# Side-chain swaps in an antibody against an HTH hxlR-type protein

The target is a bacterial HTH hxlR-type domain-containing protein.

Target sequence: MTKKISNSEKLFHCPVEATLSQIGGKYKMIILCHLIHDGTLRYNELQKYIPQATAKMLTQQLKELEHDGIIHRKVYPVVPPKTEYSLTERGKTLTDIIHSMRDWGRKYMAGSFEE

Starting antibody Fv, numbered sequentially along each chain: VH: EVQLVESGGGLVQPGGSLRLSCAASGFTLSSYLMHWVRQAPGKGLEWVAAIYSNDGKTYYADSVKGRFTISADTSKNTAYLQMNSLRAEDTAVYYCSRSRNGSRLDVWGQGTLVTVSS VL: DIQMTQSPSSLSASVGDRVTITCRASQDIIAFLAWYQQKPGKAPKLLIYSADYLQSGVPSRFSGSRSGTDFTLTISSLQPEDFATYYCQQYYSYPYTFGQGTKVEIK

A model of the two together, with the target as the first chain:
């Protein structure tokens, strides 16, 4: 075994499980879809795009994505405070997954979404 | 409605200076990058510079580095391009455009002509 | 810098033709590519972003696709208003760069 594990004694069962550990979550893929589609967004813009998410849940999902190095958070010290979220280089690599999810939805769930 | 209007183009001699303005309406410059893109007569599009209004970070094409300075004044909702040490090859229509950070150029002005000639 | 190579430089086509324009990036840009249309004396207009997303208000006869670093703009049935010059542009990293353009002319 050549794999190093610093803070965890456990490996994921399979690569899909490993991926889900970082992008699994009720709103994570939706957040990423908006960042890929629209570029860097402010917190209040993400709230508008995902109105079904509570502020607590949206904030927690954003923190997890930041912790996993998928998004970058920047706070501007203005009044009122402005927080922006952008894709990291690692986050950009998820674009093909997002496009595949979109394509499946377009094919098999036509009529279930706004165009 | 979102609009961008460029101004300040004209005729200038080689080695001269010119300042272009890009007045924005229908949105505020905050959270957007303002870009300059130029097109020499009969030629293609060339990206020139960008500024992020939130932090003032700037980006330049190698062809203009050290000669051009992009800036923004959020109180006037206007971006600027200061062009110094102008050369004949800088002759072009200069468009301003906007994007979100990491995104496409979704709105364009109609352009302003800069001619560098003796 | 990321080089964008468009082909062809120009093409002649008739109304109703299917037109395909290609663009190749010199390195991986994922899907951070846009297509613009420009008519003489006018500013460019955004058609496609994120390689295959249609900008609001753009007719559905326009489409984009990607295979690795090769990108394609397709006009499924050319209309009289589509005679223009088309540019690809990467927005993966600064400096942003455009392809050299493809002029679509009436046959």
């Amino acid at each position: 075994m050549t794999k190093k594990i610093s803070n965890s004694e456990k490996l994921f069962h399979c690569p899909v499980e490993a991926t889900l550990s970082q992008i699994g979550g009720k709103y994570k893929m939706i957040i990423l879809c908006h960042l890929i589609h629209d570029g860097t967004l402010r917190y209040n813009e993400l709230q508008k795009y995902i109105p079904q998410a509570t502020a607590k849940m949206l904030t927690q999902q954003l923190k997890e994505l930041e912790h996993d190095g998928i998004i970058h958070r920047k706070v501007y010290p203005v009044v009122p405070p402005k927080t922006e979220y952008s894709l990291t280089e690692r986050g950009k690599t998820l674009t093909d997954i997002i496009h595949s999810m979109r394509d499946w939805g377009r094919k098999y769930m036509a009529g279930s979404f706004e165009e | 409605e979102v609009q961008l209007v460029e101004s300040g183009g004209g005729l200038v001699q080689p080695g001269g200076s010119l300042r272009l303005s890009c007045a924005a309406s229908g949105f505020t410059l905050s959270s957007y990058l303002m870009h300059w893109v130029r097109q020499a007569p009969g030629k293609g599009l060339e990206w020139v510079a960008a500024i992020y209004s939130n932090d003032g970070k700037t980006y330049y094409a190698d062809s203009v580095k050290g000669r051009f300075t992009i800036s923004a004044d959020t109180s006037k909702n206007t971006a600027y391009l200061q062009m110094n040490s102008l050369r004949a090859e800088d002759t072009a229509v200069y468009y301003c455009s906007r994007s979100r950070n990491g995104s496409r150029l979704d709105v364009w002005g109609q352009g302003t002509l800069v001619t560098v000639s003796s | 810098d990321i080089q964008m190579t468009q082909s062809p430089s120009s093409l002649s086509a008739s109304v109703g033709d299917r037109v395909t324009i290609t663009c190749r990036a010199s390195q991986d840009i994922i899907a951070f590519l846009a297509w613009y249309q420009q008519k003489p004396g006018k500013a460019p207009k955004l058609l496609i972003y994120s390689a295959d997303y249609l900008q609001s208000g753009v007719p559905s006869r326009f489409s984009g696709s990607r295979s690795g670093t090769d990108f394609t703009l397709t006009i499924s049935s050319l209309q009289p208003e589509d005679f223009a010059t088309y540019y690809c542009q990467q927005y993966y990293s600064y400096p942003y760069t455009f392809g050299q353009g493809t002029k679509v002319e009436i046959k």

All structures and outcomes here come from computation, and none is measured experimentally.

## Step 1: L:Y92V

The swap L:Y92V leaves predicted affinity about the same, so the starting design remains the current lead. (H: and L: mark the antibody's heavy and light chains; unprefixed residues are the target's.) In CDR-L3, L:Tyr92 hydrogen-bonds to Glu89 and meets Lys92 through both packing and a backbone hydrogen bond. Valine keeps only the backbone bond, which suggests that the ring is dispensable.

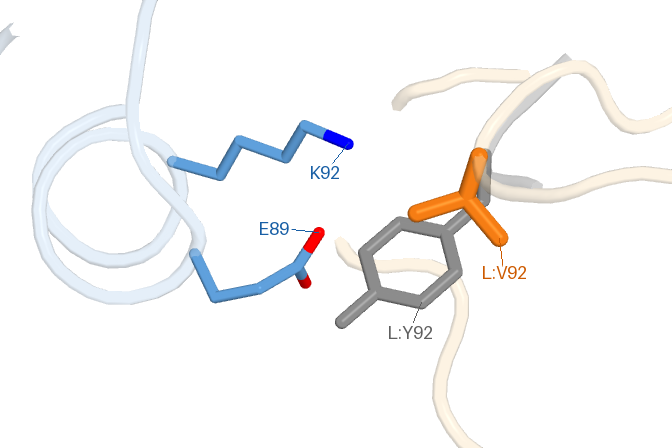
L:Y92V beside Glu89 and Lys92, with the old side chain in gray, the new one in orange and target residues in blue. Each close-up shows one of several predicted models, with close polar atoms joined by dashes; the text counts only contacts that most of the models share.

## Step 2: L:Y92P

With L:Y92P, the modelled interface deteriorates, and the swap is dropped. Proline only grazes Lys92, giving up even the backbone bond that valine preserves. Its ring restricts the main chain and leaves no amide hydrogen, so backbone geometry probably matters more here than side-chain contacts.

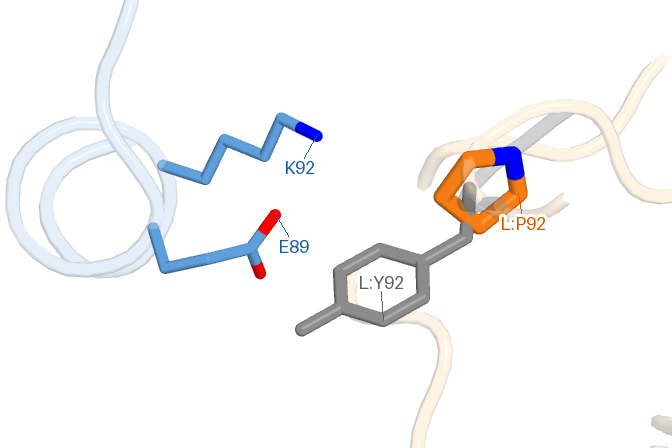
L:Y92P with target residues Glu89 and Lys92.

## Step 3: H:N54I and L:Y49F

Together, H:N54I and L:Y49F come out ahead in the prediction, and both enter the current lead. In CDR-H2, H:Asn54 rests against Tyr76 and hydrogen-bonds to Lys82 and Glu84. Isoleucine gives up those bonds and packs against Tyr76 and Lys82, while H:Ser30 gains a hydrogen bond to Lys82. In the framework, L:Phe49 lies against His37 as tyrosine does.

An aromatic ring and a lysine's hydrocarbon stem make plausible partners for isoleucine, but neither swap is tested alone, so the credit cannot be assigned.

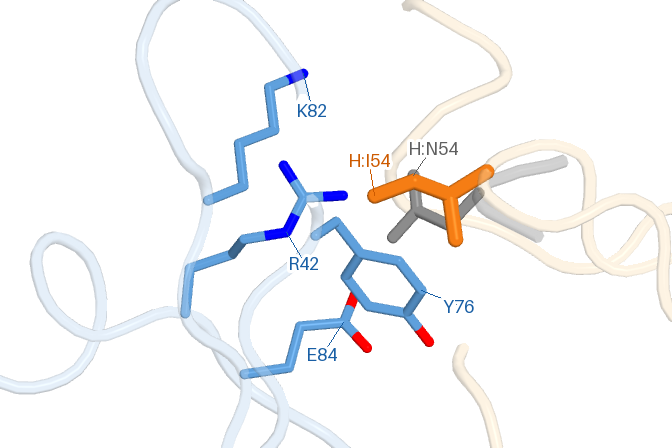
H:N54I among Arg42, Tyr76, Lys82 and Glu84.

## Step 4: H:N101E

Predicted affinity increases with H:N101E, which is carried forward. This CDR-H3 position holds Thr40 through backbone hydrogen bonds both before and after the swap. The only new feature is a negative charge near Glu84, which would ordinarily repel, so the contacts do not explain the gain.

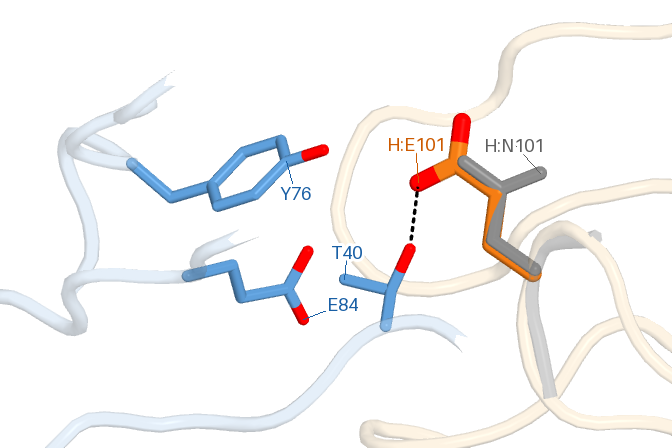
H:N101E with Thr40, Tyr76 and Glu84.

## Step 5: H:R100S and L:D52F

The pair H:R100S and L:D52F scores far below the current lead and is discarded. H:Arg100 in CDR-H3 packs against Leu41 and forms a salt bridge with Glu45, whereas serine hardly reaches the loop around Gly39. In CDR-L2, phenylalanine trades the salt bridge between L:Asp52 and Arg102 for packing on His99. H:Ile54 also slips off Lys82. Losing two charge pairs at once is a likely cause, though their shares are unknown.

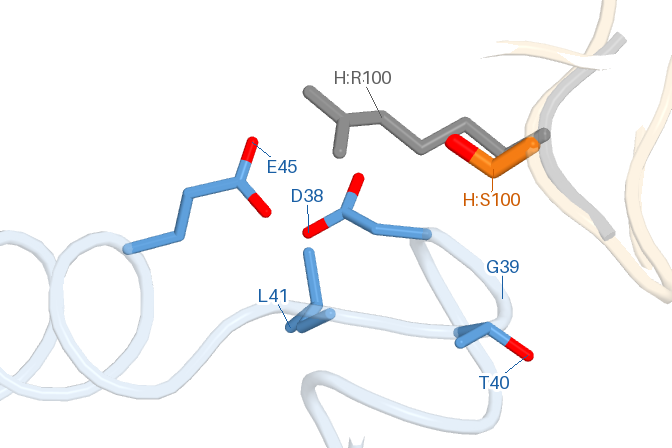
H:R100S with Asp38, Gly39, Thr40, Leu41 and Glu45.

## Step 6: L:Y53S

L:Y53S makes no clear difference to the prediction and is not kept. L:Tyr53 in CDR-L2 lies against His37, His99 and Arg102, while serine makes only glancing contact with His37 and Arg102. The contact between H:Ile54 and Lys82 also disappears. The contacts do not reveal why so much packing can go at so little cost.

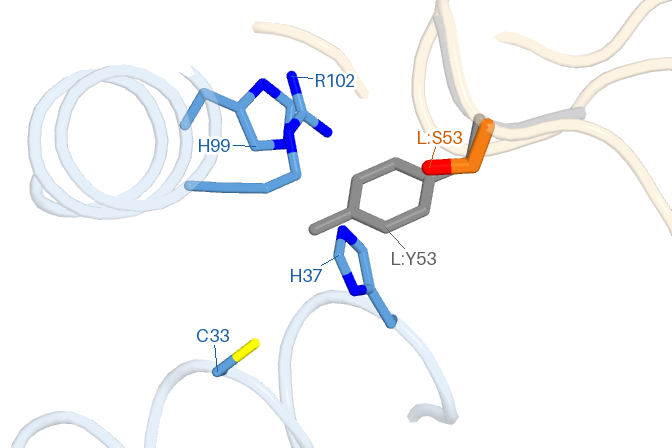
L:Y53S facing Cys33, His37, His99 and Arg102.

## Step 7: H:S103T

After H:S103T, predicted affinity holds steady, and the current lead stands. H:Ser103 in CDR-H3 skims His37, Asp38 and Gly39. Threonine, one methyl group larger, settles against Gly39, and H:Arg100 and H:Glu101 add contacts with Thr40. A little extra bulk seems to fit, but extra contacts need not bring a gain.

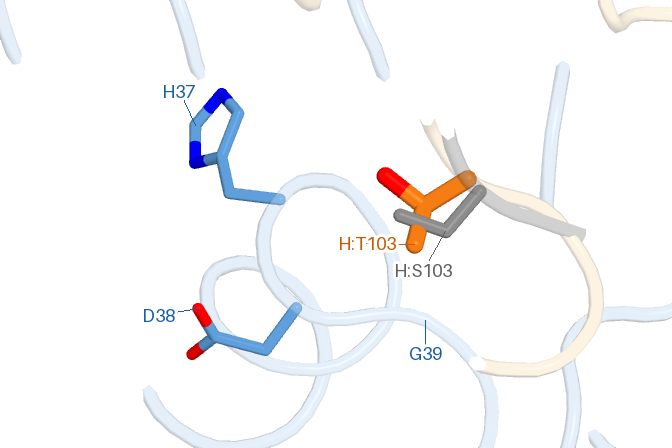
H:S103T next to His37, Asp38 and Gly39.

## Step 8: H:R100K

H:R100K scores level with the current lead, so arginine stays. Lysine loses the packing against Leu41 but keeps the salt bridge to Glu45. A positive charge on a long, flexible side chain therefore appears to be the main requirement.

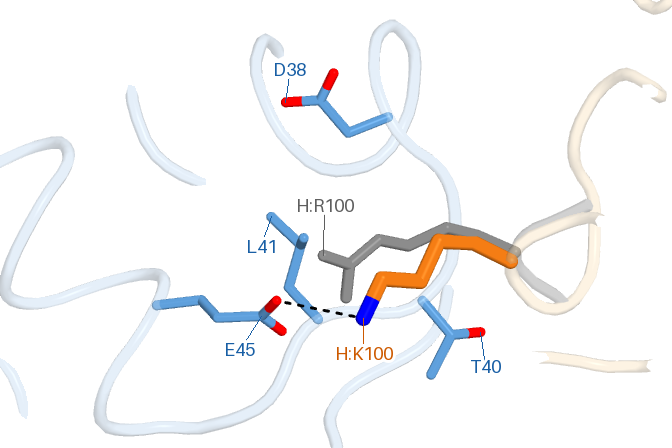
H:R100K with Asp38, Thr40, Leu41 and Glu45.

## Step 9: H:S30Q and L:S50D

Combining H:S30Q with L:S50D leaves the prediction essentially unchanged, and neither is adopted. In CDR-H1, glutamine retains serine's backbone hydrogen bond to Arg42 and adds a bond to Lys82, while H:Ile54 loses its packing there. In CDR-L2, aspartate hydrogen-bonds to His99 just as L:Ser50 does. The existing polar links survive, which may explain the even result.

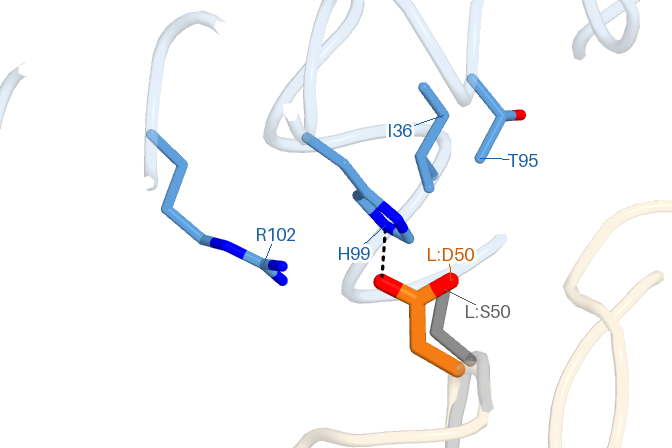
L:S50D near Ile36, Thr95, His99 and Arg102.

## Step 10: L:S50D

On its own, L:S50D is also neutral in the prediction and is set aside. Aspartate keeps the hydrogen bond to His99 and adds some packing against it. Either small polar residue evidently serves this histidine, and the added charge brings no clear benefit.

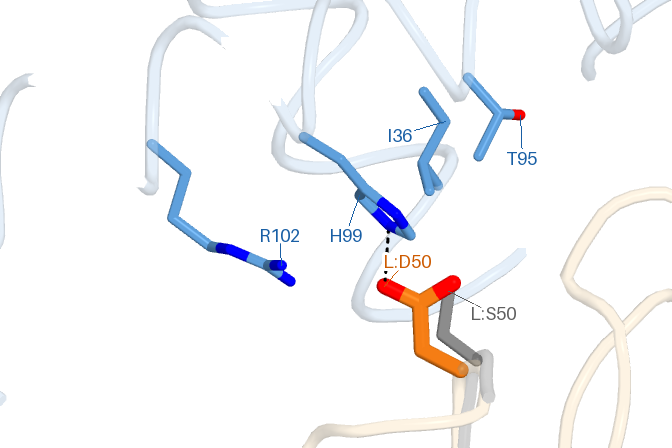
The single swap L:S50D with Ile36, Thr95, His99 and Arg102.

## Step 11: H:S31G and H:Y52W

The design carrying H:S31G and H:Y52W comes out behind in the prediction, so the current lead is retained. Glycine has no hydroxyl to maintain the hydrogen bond from H:Ser31 in CDR-H1 to Arg42. In CDR-H2, H:Tyr52 packs against Glu84 and hydrogen-bonds to it, whereas tryptophan makes both kinds of contact with Tyr76 instead. H:Ile54 leaves Lys82, and H:Glu101 is no longer close to Glu84. Either lost hydrogen bond could contribute to the decline.

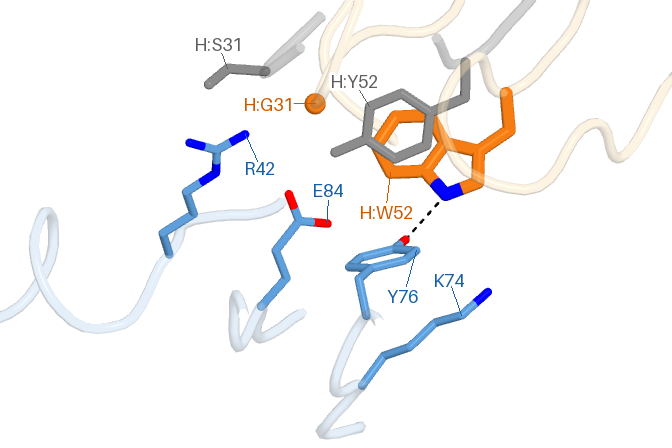
H:Y52W and H:S31G with Arg42, Lys74, Tyr76 and Glu84.

## Step 12: H:S31L

H:S31L produces no appreciable change in predicted affinity and is not carried forward. Leucine replaces the hydrogen bond to Arg42 with packing. H:Arg100 gains a bond to the Thr40 backbone, and H:Ile54 loses contact with Lys82. The serine's bond thus looks replaceable, which casts some suspicion on H:Y52W in step 11, although glycine cannot pack as leucine does.

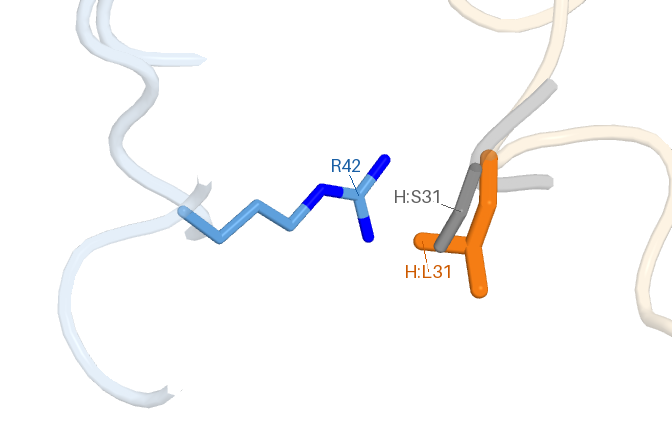
H:S31L beside Arg42.

## Step 13: H:R100Y

Predicted affinity decreases with H:R100Y, and arginine remains. Tyrosine packs against Asp38, Leu41 and Glu45, but offers Glu45 a hydrogen bond in place of the salt bridge. New links to Asp38 from H:Ser103 and H:Arg104 do not make up the difference. Since lysine is tolerated and both designs with an uncharged residue here fall behind, the charge is probably what counts.

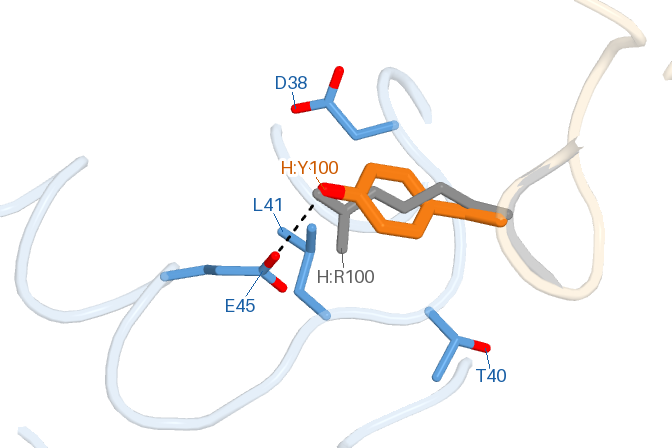
H:R100Y with Asp38, Thr40, Leu41 and Glu45.

## Step 14: H:S103R

The modelled interface deteriorates sharply with H:S103R, which is discarded. Where serine makes only light contact, arginine packs on Gly39 and reaches the backbone of Leu35 and Ile36 with hydrogen bonds. L:Tyr53 gains a bond to Arg102, but H:Glu101 loses its backbone bonds to Thr40, and L:Tyr92 stops packing against Lys92. Unlike threonine, the long side chain seems to fit only by disturbing how CDR-H3 sits on the target.

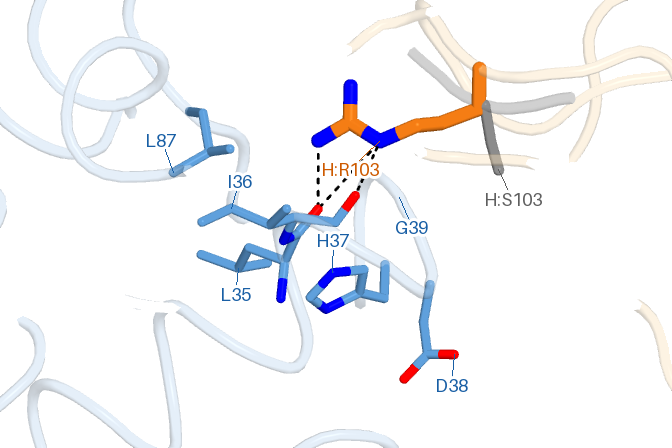
H:S103R among Leu35, Ile36, His37, Asp38, Gly39 and Leu87.

## Step 15: L:I30Y

L:I30Y ends up about even with the current lead in the prediction, and isoleucine stays. L:Ile30 in CDR-L1 lies along a helix, against Lys92, Thr93 and Thr95. Tyrosine covers only the first two, and the contacts of L:Ser50 with His99 and H:Ile54 with Lys82 lapse. This surface appears to accept either aliphatic or aromatic packing.

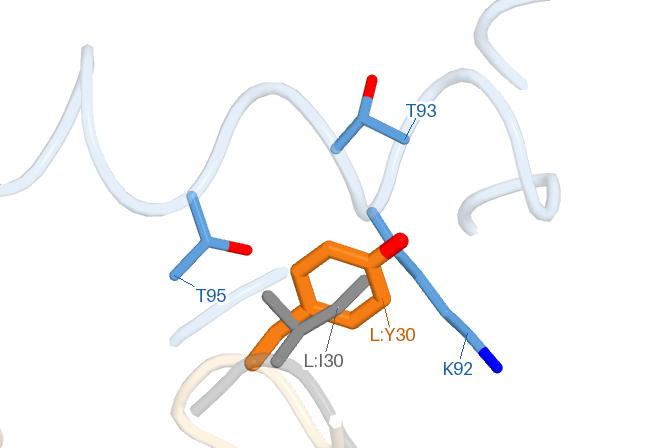
L:I30Y against Lys92, Thr93 and Thr95.

## Step 16: L:Y53W

With L:Y53W, the modelled interface improves, and this design becomes the current lead. Tryptophan meets the same partners as tyrosine: His37, His99 and Arg102. Elsewhere, H:Ser103 gains a hydrogen bond to the Asp38 backbone, L:Asp52 comes near the like-charged Asp103, and L:Ile30 leaves Thr95.

The broader ring may cover the flat histidine and arginine groups more effectively. Because serine does as well as tyrosine, however, this is no simple trend with size, and the small shifts elsewhere may contribute.

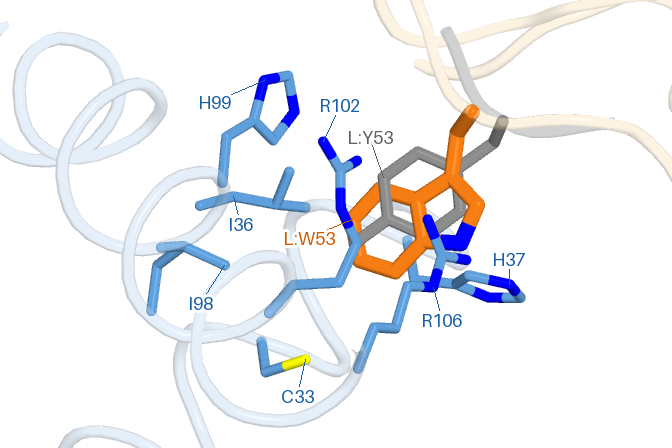
L:Y53W with Cys33, Ile36, His37, Ile98, His99, Arg102 and Arg106.

## Step 17: H:S30L

The prediction hardly moves with H:S30L, so the swap is left out. The backbone hydrogen bond from H:Ser30 to Arg42 disappears, and leucine packs against Lys82 instead. Taken with the glutamine in step 9, this suggests a permissive position.

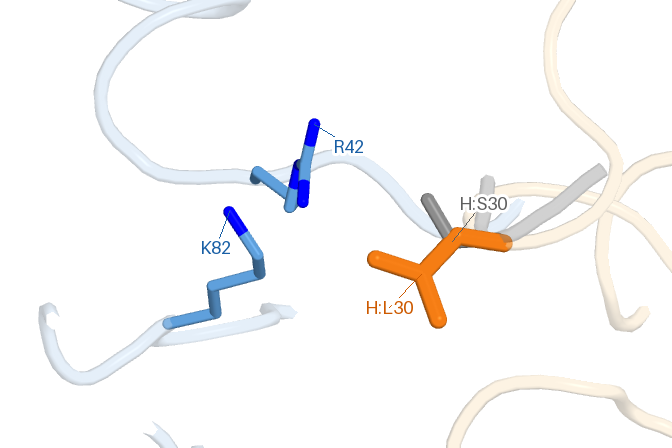
H:S30L with Arg42 and Lys82.

## Step 18: L:A31Y and L:S50Y

Introducing L:A31Y and L:S50Y puts the design far behind in the prediction, and both are dropped. L:Ala31 in CDR-L1 only brushes Thr95 and His99, whereas tyrosine packs against both and against Asp96, to which it also hydrogen-bonds. L:Tyr50 exchanges serine's hydrogen bond to His99 for packing on Ile36 and His99.

H:Arg104 gains a salt bridge to Asp38, and L:Ile30 shifts from Thr93 to Thr95, but L:Trp53 loses His99 and L:Tyr92 loses its packing on Lys92. Two new rings around His99 may crowd out established contacts, though neither can be blamed alone.

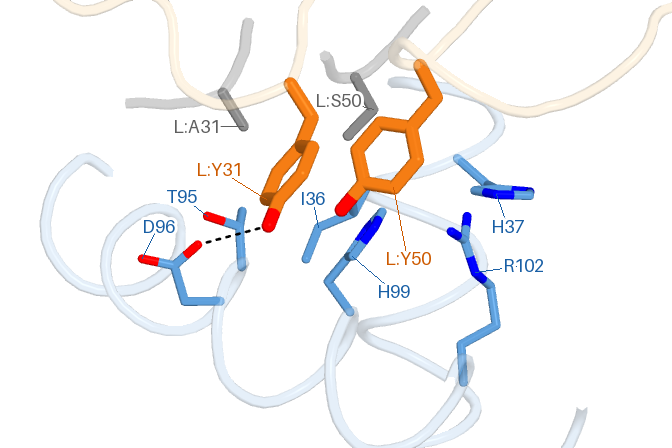
L:S50Y and L:A31Y with Ile36, His37, Thr95, Asp96, His99 and Arg102.

## The final design

The best design is the one from step 16, carrying H:N54I, H:N101E, L:Y49F and L:Y53W. It scores far above the start, and its interface is predicted with confidence.

Final sequence: VH: EVQLVESGGGLVQPGGSLRLSCAASGFTLSSYLMHWVRQAPGKGLEWVAAIYSIDGKTYYADSVKGRFTISADTSKNTAYLQMNSLRAEDTAVYYCSRSREGSRLDVWGQGTLVTVSS VL: DIQMTQSPSSLSASVGDRVTITCRASQDIIAFLAWYQQKPGKAPKLLIFSADWLQSGVPSRFSGSRSGTDFTLTISSLQPEDFATYYCQQYYSYPYTFGQGTKVEIK

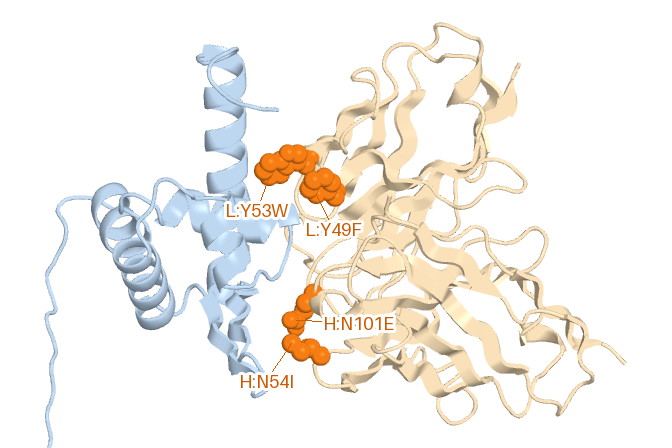
The final complex, with the target in pale blue, the antibody in pale orange and side chains that differ from the start as orange spheres.

## What this target wants from a binder

In CDR-H3, the predictions favor arginine or lysine at H:100 opposite Glu45, glutamate over asparagine at H:101 with its backbone bonded to Thr40, and a small residue at H:103. On the target's strands, they favor keeping H:Tyr52 at Glu84, and H:Ile54 against Tyr76 as part of a pair with L:Phe49.

On the helices, the predictions favor tryptophan at L:53 across His37, His99 and Arg102, a small polar partner for His99 at L:50, and keeping L:Asp52 opposite Arg102, though the last is never tested alone. The salt bridges from H:Asp55 to Lys74 and L:Arg66 to Asp96 persist but are untested. H:30, H:31 and L:30 allow some variety.

The predictions disfavor proline at L:92, an uncharged residue at H:100, arginine at H:103, and the pairs H:S31G with H:Y52W and L:A31Y with L:S50Y. Added bulk tends to fare poorly when it displaces existing contacts, even if it makes new ones.